Interviewer: The target is the lambda phage tail tube protein N-terminal domain-containing protein from Caldilineaceae bacterium.

Target sequence: MSGELGFGTLLKMGATPTIIGGITGVSGPSYEMDTIDVTAHDSSTSYFREYIAGLRDAGEVTFDLNLDPDGTTHKHATGGVPYLLEEGTLEDFVIVFPDGSQVAFEGFVTSWEPDMPFDDKMSASATIKVSGKPTWTYS

Starting minibinder: SYEDDIRELAAKMNIPEEALRGVSEEAIRALLSAFRESERKGDSPSDGAFLLIAIRLMLALARRRESQ

Backbone model:
Amino acid sequence: MSGELGFGTLLKMGATPTIIGGITGVSGPSYEMDTIDVTAHDSSTSYFREYIAGLRDAGEVTFDLNLDPDGTTHKHATGGVPYLLEEGTLEDFVIVFPDGSQVAFEGFVTSWEPDMPFDDKMSASATIKVSGKPTWTYS
Amino acid sequence: SYEDDIRELAAKMNIPEEALRGVSEEAIRALLSAFRESERKGDSPSDGAFLLIAIRLMLALARRRESQ
């Protein structure tokens, strides 16, 4: 199943990029990403100041997903996000947005936190420490 | 001007100007003001912060394009 960062967004990993299955959202360690509408005329400088100030210590981005323990990108073997955590490998990632634009970045997976309730969908959170500024590609 | 502000903000964020087209003039000015304030305090955004801002900008622009 394709992962989405809401509204048709995908996250890919690796040099031959592979869609990380089941992605449902993205968050930073200190803030919710959903509260800013950068296209509205009622945006305020004080809101953006507080938002950026709150991000100054954010070196990590957390991706939420629906967990499939048999999924290739969710297993503890080559090709899986938890394998990247165990190896400590700097990896390439790409976010593909609904309009086809892409943001590429490099990072280390720093946590993999599965949640397996007995009577509900399984989920996980993967945290990536970003290494270097993102690179943007547009269509 | 809007184009001058886009050019300055794009340079500060190290992204192409096209990434900011469609962002309102008020949001561009607010972001510029916030980045200048952060720089003055010595609290430059982290690489992760740039990614989170980029994600938010691209999602907001994608939502607007779909609503048209």

All structures and effects on binding here are computed predictions, not measurements.

What does L52Q do in the binder's third helix?

Designer: It ranks worse. Leu52 rests against the target's Gly28 and Val61, and with glutamine the binder cannot be placed reliably. A polar amide may be a poor substitute on that nonpolar patch.

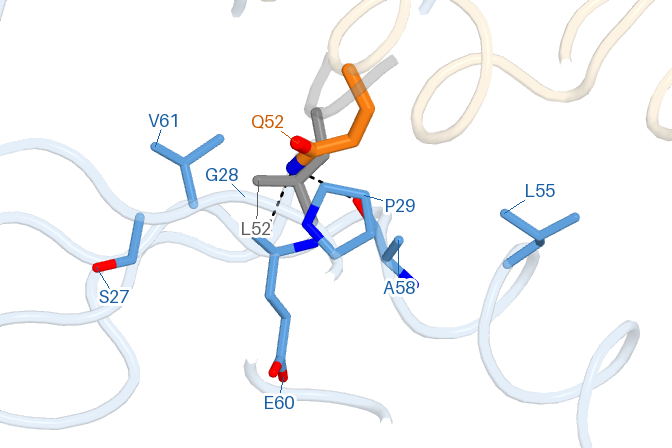
L52Q, with the old side chain gray, the new one orange, and target residues including Gly28 and Val61 blue. Dashes in these pictures mark polar contacts in a single prediction; a bond that most other predictions lack is treated as absent in the text.

Interviewer: What if L52Q comes with L59M, further along that helix?

Designer: Predicted binding is essentially unchanged, so the starting design stays. Gln52 touches the target's Leu55 and Val61 and hydrogen-bonds to its Glu60 backbone, while binder position 59 trades target Phe97 for Leu5. Methionine seems to offset the glutamine's cost, perhaps by letting the amide find a partner.

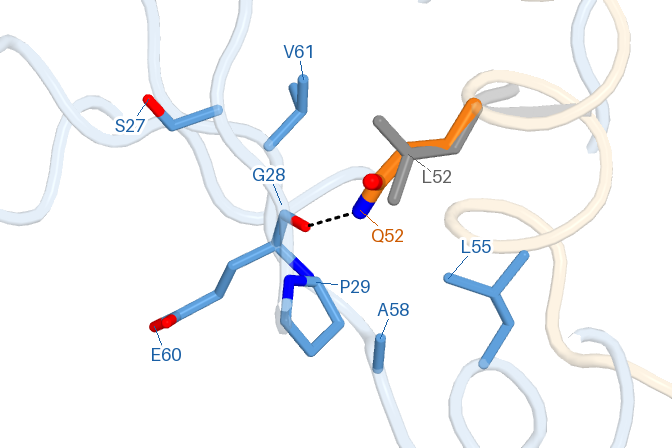
L52Q near target Leu55, Glu60 and Val61.

Interviewer: And K12R, in the first helix?

Designer: It ranks about the same and is not kept. Lys12 only grazes target Lys133, whereas Arg12 makes a backbone hydrogen bond to it. The binder's Arg56 loses its salt bridge to target Asp34, so the changes may cancel, or both may matter little.

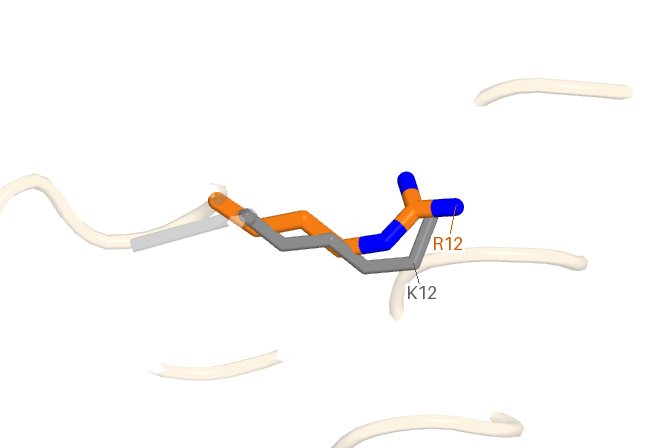
K12R, with no target residue near enough to draw.

Interviewer: How do A34R and F35M fare in the second helix?

Designer: Computed binding holds about level, and neither is adopted. Ala34 touches target Phe48, Arg49 and Ile52; arginine keeps only Ile52 and brings its positive charge near the target's Arg56. Position 35 moves from target Ile52 to Leu55. New backbone contacts made by the binder's Asn14 and Ser46 may balance that repulsion and the loosening around target Val38.

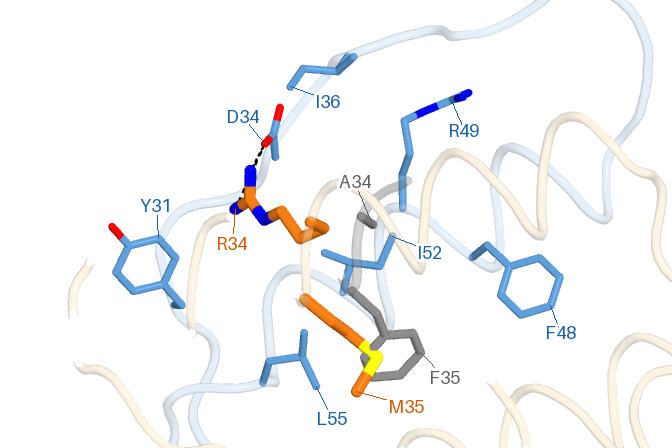
A34R and F35M beside target Phe48, Arg49, Ile52 and Leu55.

Interviewer: What about D43L, in the loop before the third helix, with D47Y at that helix's start?

Designer: The pair ranks far worse. Asp43 forms a salt bridge with target Arg56, while Asp47 lies against target Val130 and hydrogen-bonds to the Gly132 backbone. With both carboxylates gone, no dependable binding arrangement emerges, and I cannot assign the loss to either mutation alone.

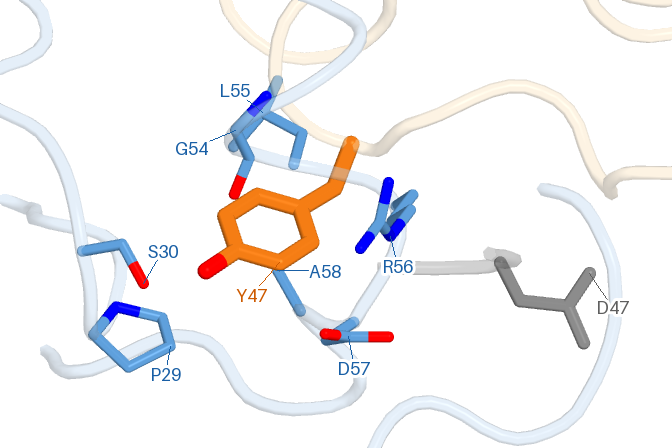
D47Y laid onto the earlier design's pose, near target Arg56, Asp57 and Ala58.

Interviewer: Take A30S in the second helix and R56N in the third.

Designer: Predicted binding hardly moves, and both are left behind. Serine loosens Ala30's contact with target Thr45 and Phe48. Asn56 gives up target Met33 and the Asp34 salt bridge for Phe48. The binder shifts, bringing its Met13 and Phe50 onto target Trp136, which may compensate. That salt bridge looks dispensable.

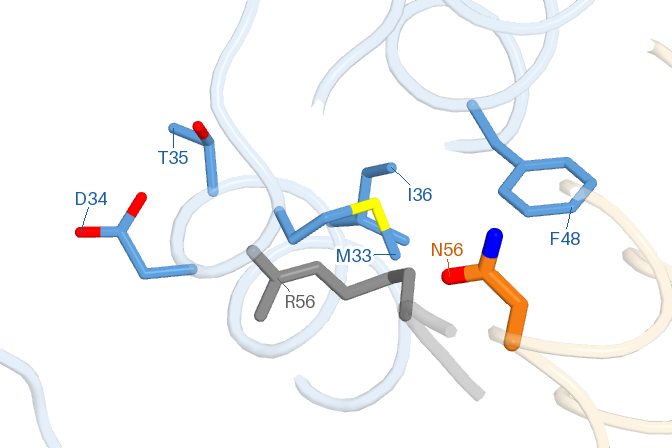
R56N with target Met33, Asp34 and Phe48.

Interviewer: And D43E together with R56F?

Designer: That variant is much less likely to bind, by the model, and its placement is uncertain. Glutamate keeps the charge that pairs with target Arg56 but lengthens its reach. Phenylalanine puts a rigid ring where the binder's arginine meets target Met33 and Asp34. Since asparagine is tolerated there, lost charge alone seems an unlikely explanation.

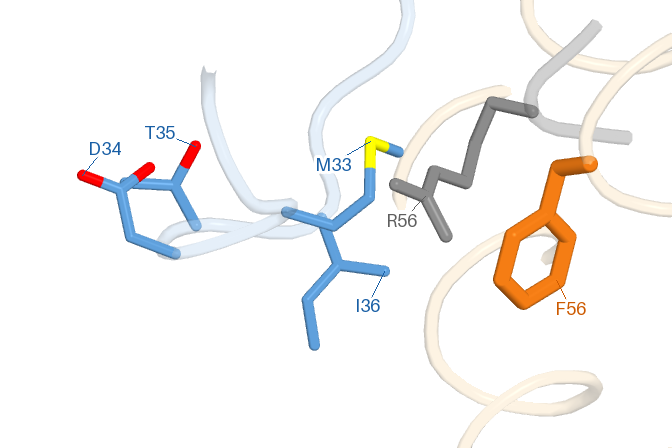
R56F alongside target Met33, Asp34 and Ile36.

Interviewer: What happens with R63Y and R65T, late in the third helix?

Designer: Computed binding goes down. Arg63 leans on target Phe7, and Arg65 pairs with target Asp99. Threonine cannot replace that charge pairing, which is one possible cause, but the variant gives no trustworthy geometry to inspect.

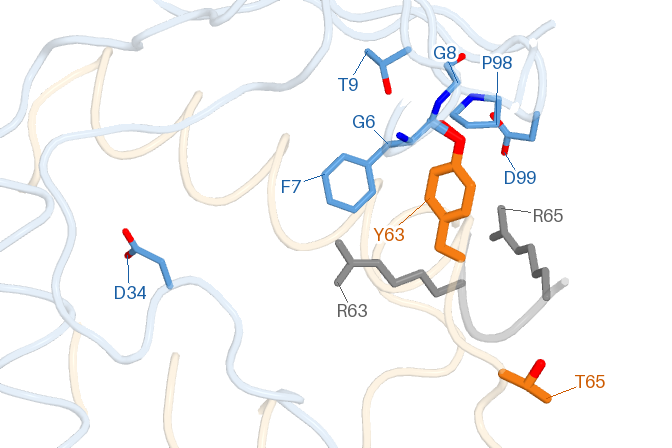
R63Y and R65T near target Phe7, Pro98 and Asp99.

Interviewer: How about the loop mutations S24L and S46I?

Designer: They are computed to be strongly unfavorable. Ser24 hydrogen-bonds to the target backbone at Val38 and Ala40, and Ser46 does so at Ala58. The replacements add bulk and lack a hydroxyl, either of which could explain why the binder finds no clear seat.

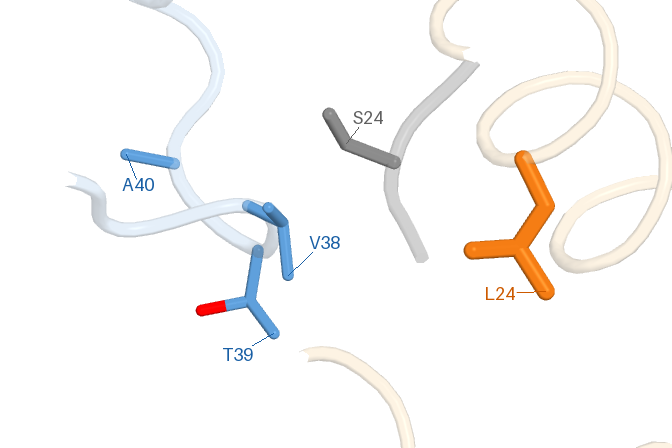
S24L laid onto the earlier design's pose, beside target Val38, Thr39 and Ala40.

Interviewer: What of N14L in the first loop, with L51M in the third helix?

Designer: Predicted binding is reduced. Asn14 only brushes the target, but Leu51 nestles against its Phe105 and Pro134. Flexible methionine might fit there less well, or the loop might need its polar residue. The modelled complex is too uncertain to tell.

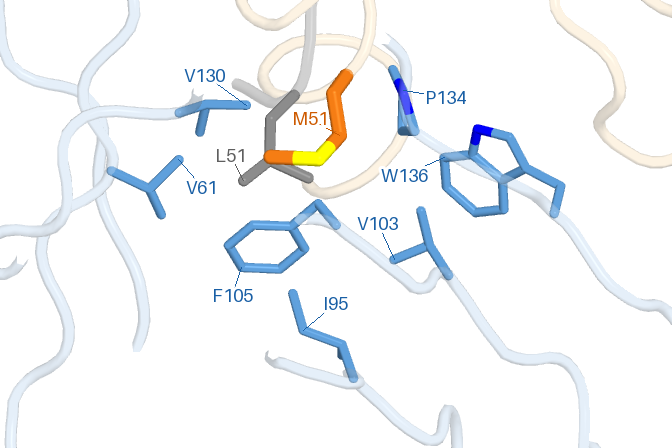
L51M among target Val103, Phe105 and Pro134.

Interviewer: And E37L in the second helix, with I53M in the third?

Designer: This variant ranks worse, so the starting sequence remains the best design so far. Glu37 lies along target Arg49, and Ile53 against target Tyr51 and Leu55. Losing an acid near arginine or a branched side chain could hurt, though the new contacts cannot be read with confidence.

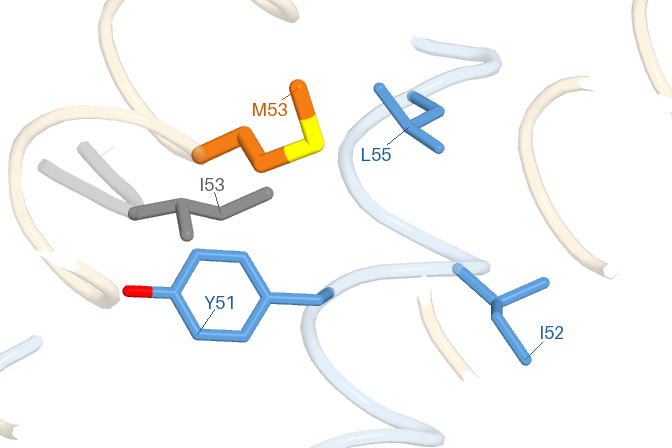
I53M next to target Tyr51, Ile52 and Leu55.

Interviewer: What does A60I do in the third helix?

Designer: It ranks better and becomes the best design so far. Ala60 scarcely reaches target Val38 and Thr39, and Ile60 merely skims His41, so direct contact explains little. The binder shifts, however: its Met13 and Phe50 settle on target Trp136, with Met13 adding a backbone hydrogen bond. Its Ile15 and Ala19 leave that tryptophan, and its Val23 leaves target Val38. The benefit may come from this repositioning.

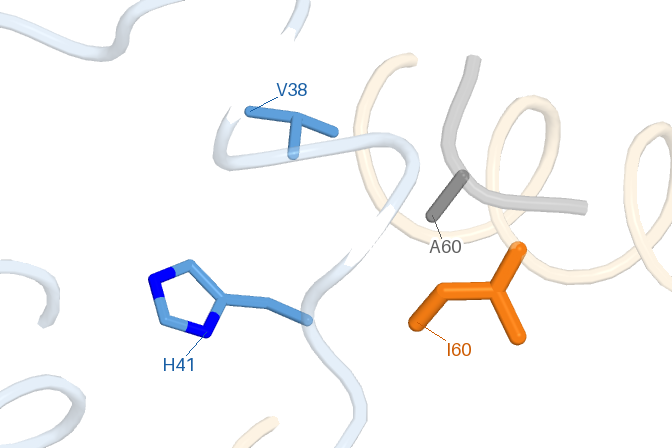
A60I with target Val38 and His41.

Interviewer: With A60I carried forward, what about A19M in the first loop?

Designer: Computed binding drops. Both side chains touch target Tyr138, so the extra length wins no new partner. The binder's Ile15 regains target Trp136, but its Met13 and Ser46 lose hydrogen bonds and its Arg56 leaves target Phe48. The larger residue may unsettle the wider fit.

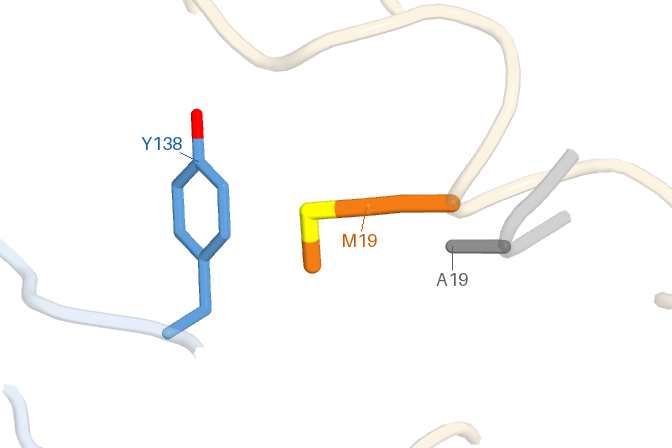
A19M beside target Tyr138.

Interviewer: And E37D with A62N, in the second and third helices?

Designer: That combination is computed to be unfavorable. The shorter Asp37 loses glutamate's contact with target Ile52. Ala62 touches target Pro98 and Asp99, whereas Asn62 concentrates on Asp99 and hydrogen-bonds to it. The binder moves, and its Ile55 leaves target Phe63. The added hydrogen bonds apparently do not repay the losses.

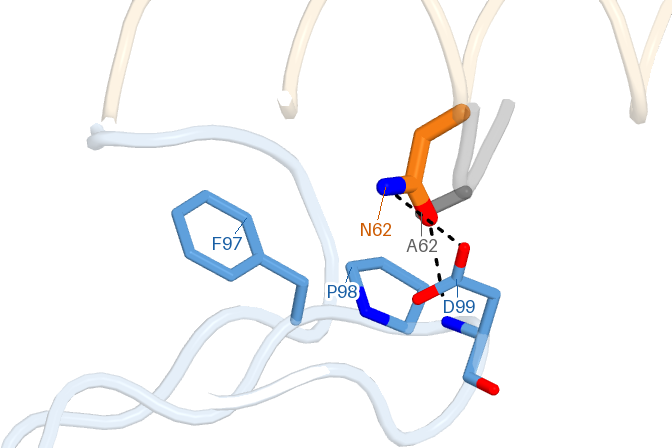
A62N near target Phe97, Pro98 and Asp99.

Interviewer: How do F50Y and E66I fare, toward opposite ends of the third helix?

Designer: Predicted binding is improved, and both join A60I. Tyr50 keeps phenylalanine's contacts with target Lys133 and Pro134 but leaves Trp136. Ile66 sits against target Pro98, which Glu66 hardly reaches, and the binder's Asp47 gains a hydrogen bond to the target's Lys133 backbone. A nonpolar side chain plausibly suits the proline ring, but neither mutation is isolated.

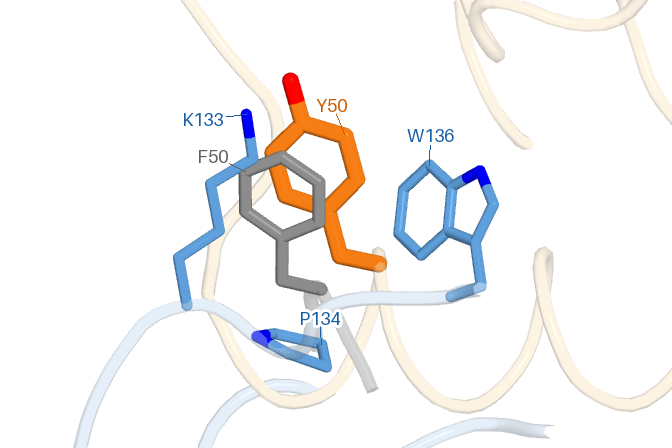
F50Y with target Lys133, Pro134 and Trp136.

Interviewer: On that background, what about S38Q in the second helix, with D47Y?

Designer: Computed binding goes up, making this the best design so far. Neither serine nor glutamine at 38 holds a steady target contact. Tyr47 gives up aspartate's hydrogen bonds to the target backbone and spreads over Val130, Gly132 and Lys133. The binder's Pro16 and Ile55 also pick up target Tyr138 and Phe63, respectively. Broader packing may help, although Gln38 could contribute indirectly. The earlier loss with D47Y may therefore reflect D43L or the different background.

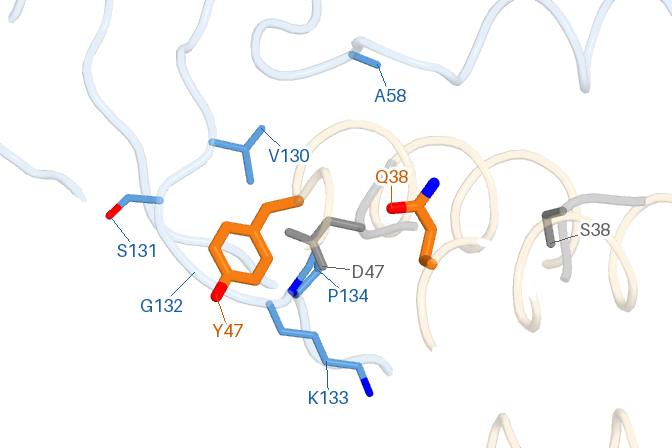
D47Y and S38Q, with target Val130, Gly132 and Lys133.

Interviewer: What follows from L52Q with A54G, both in the third helix?

Designer: The variant ranks far worse. Leu52 now contacts target Leu55 and Val61 and makes a backbone hydrogen bond to Tyr51; glutamine turns to Pro29 and the Glu60 backbone. Gly54 largely surrenders alanine's packing against target Val103 and Trp136, and glycine can also destabilize a helix. The binder shifts and its Met13 leaves Trp136, suggesting a disturbed hydrophobic center.

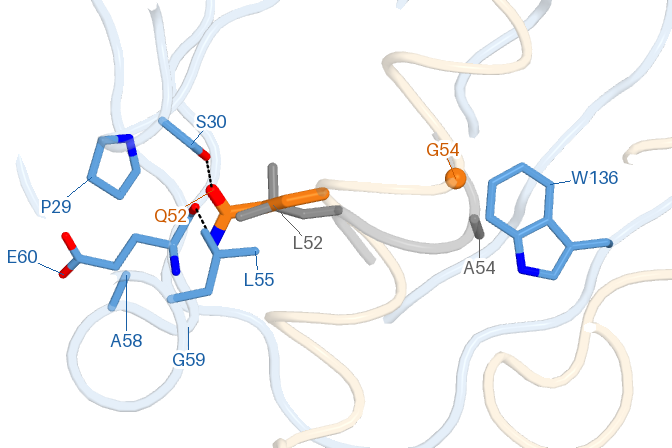
L52Q and A54G near target Pro29, Glu60 and Trp136.

Interviewer: And A27F, in the second helix?

Designer: Predicted binding is sharply reduced. Alanine and phenylalanine both meet target Phe48, but the binder's Ala54 and Ile55 lose target Val103 and Phe63, respectively. I infer that the large ring props the binder away from its close fit elsewhere.

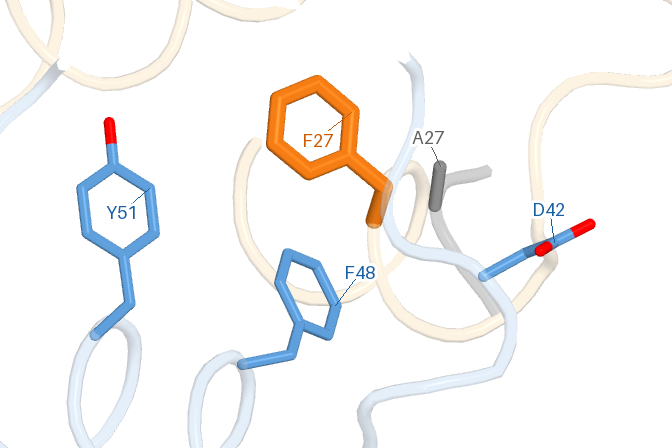
A27F beside target Asp42, Phe48 and Tyr51.

Interviewer: What about combining A19M and L52Q?

Designer: By the model, that is far less likely to bind. Met19 retains alanine's contact with target Tyr138. Gln52 keeps target Leu55 and Val61 and hydrogen-bonds to Tyr51 and the Ser27 backbone, while the binder's Leu61 and Arg63 lose target Tyr138 and Thr39. These contacts do not readily explain so large a drop, though each mutation also ranks worse alone on an earlier background.

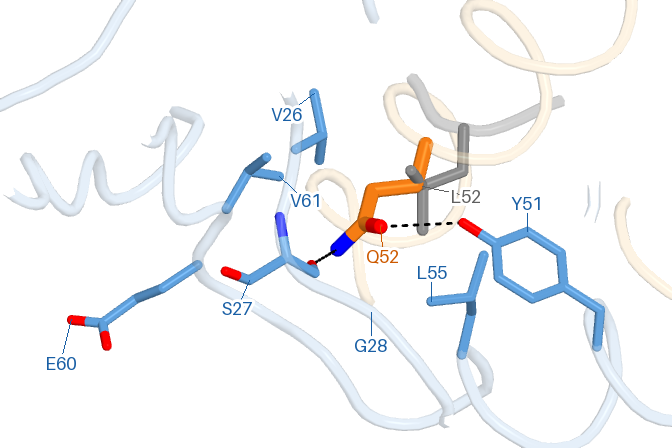
L52Q among target Ser27, Tyr51, Leu55 and Val61.

Interviewer: Which design is best overall?

Designer: The one carrying S38Q, D47Y, F50Y, A60I and E66I. It ranks far better than the start, and its interface is predicted with confidence.

Final sequence: SYEDDIRELAAKMNIPEEALRGVSEEAIRALLSAFREQERKGDSPSYGAYLLIAIRLMLILARRRISQ

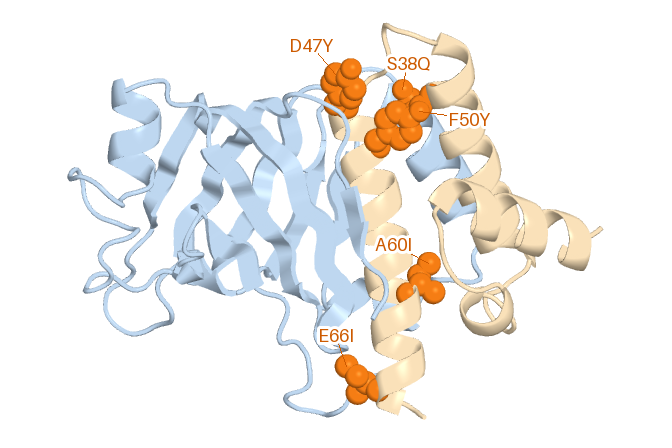
The whole final complex, with the target pale blue, the binder pale orange, and side chains that differ from the start as orange spheres.

Interviewer: What does this target want from a binder?

Designer: The predictions favor a largely hydrophobic third helix. The binder's Leu51, Leu52, Ile53, Ala54, Ile55, Met58 and Leu59 cover a target surface that includes Leu55, Val61, Phe97, Phe105 and Trp136. Tyrosines at binder positions 47 and 50 lie around target Lys133, and Ile66 meets target Pro98, though each is supported only as part of a pair. Isoleucine at 60 is favorable alone, apparently through how the binder sits.

Around that core, the binder's Met13 rests on target Trp136, and alanine is preferred over the larger residues tried at 19 and 27, facing target Tyr138 and Phe48. Polar residues line the edges: the binder's Ser24 and Ser46 hydrogen-bond to the target backbone, and its Arg63 and Arg65 pair with target Asp42 and Asp99. Paired mutations suggest keeping these, along with the binder's Glu37 and Asp43.

The predictions argue against bulk at 19 and 27, against glutamine at 52, which breaks even only alongside L59M, and, less certainly, against glycine at 54. They favor preserving close nonpolar packing over adding hydrogen bonds at its expense.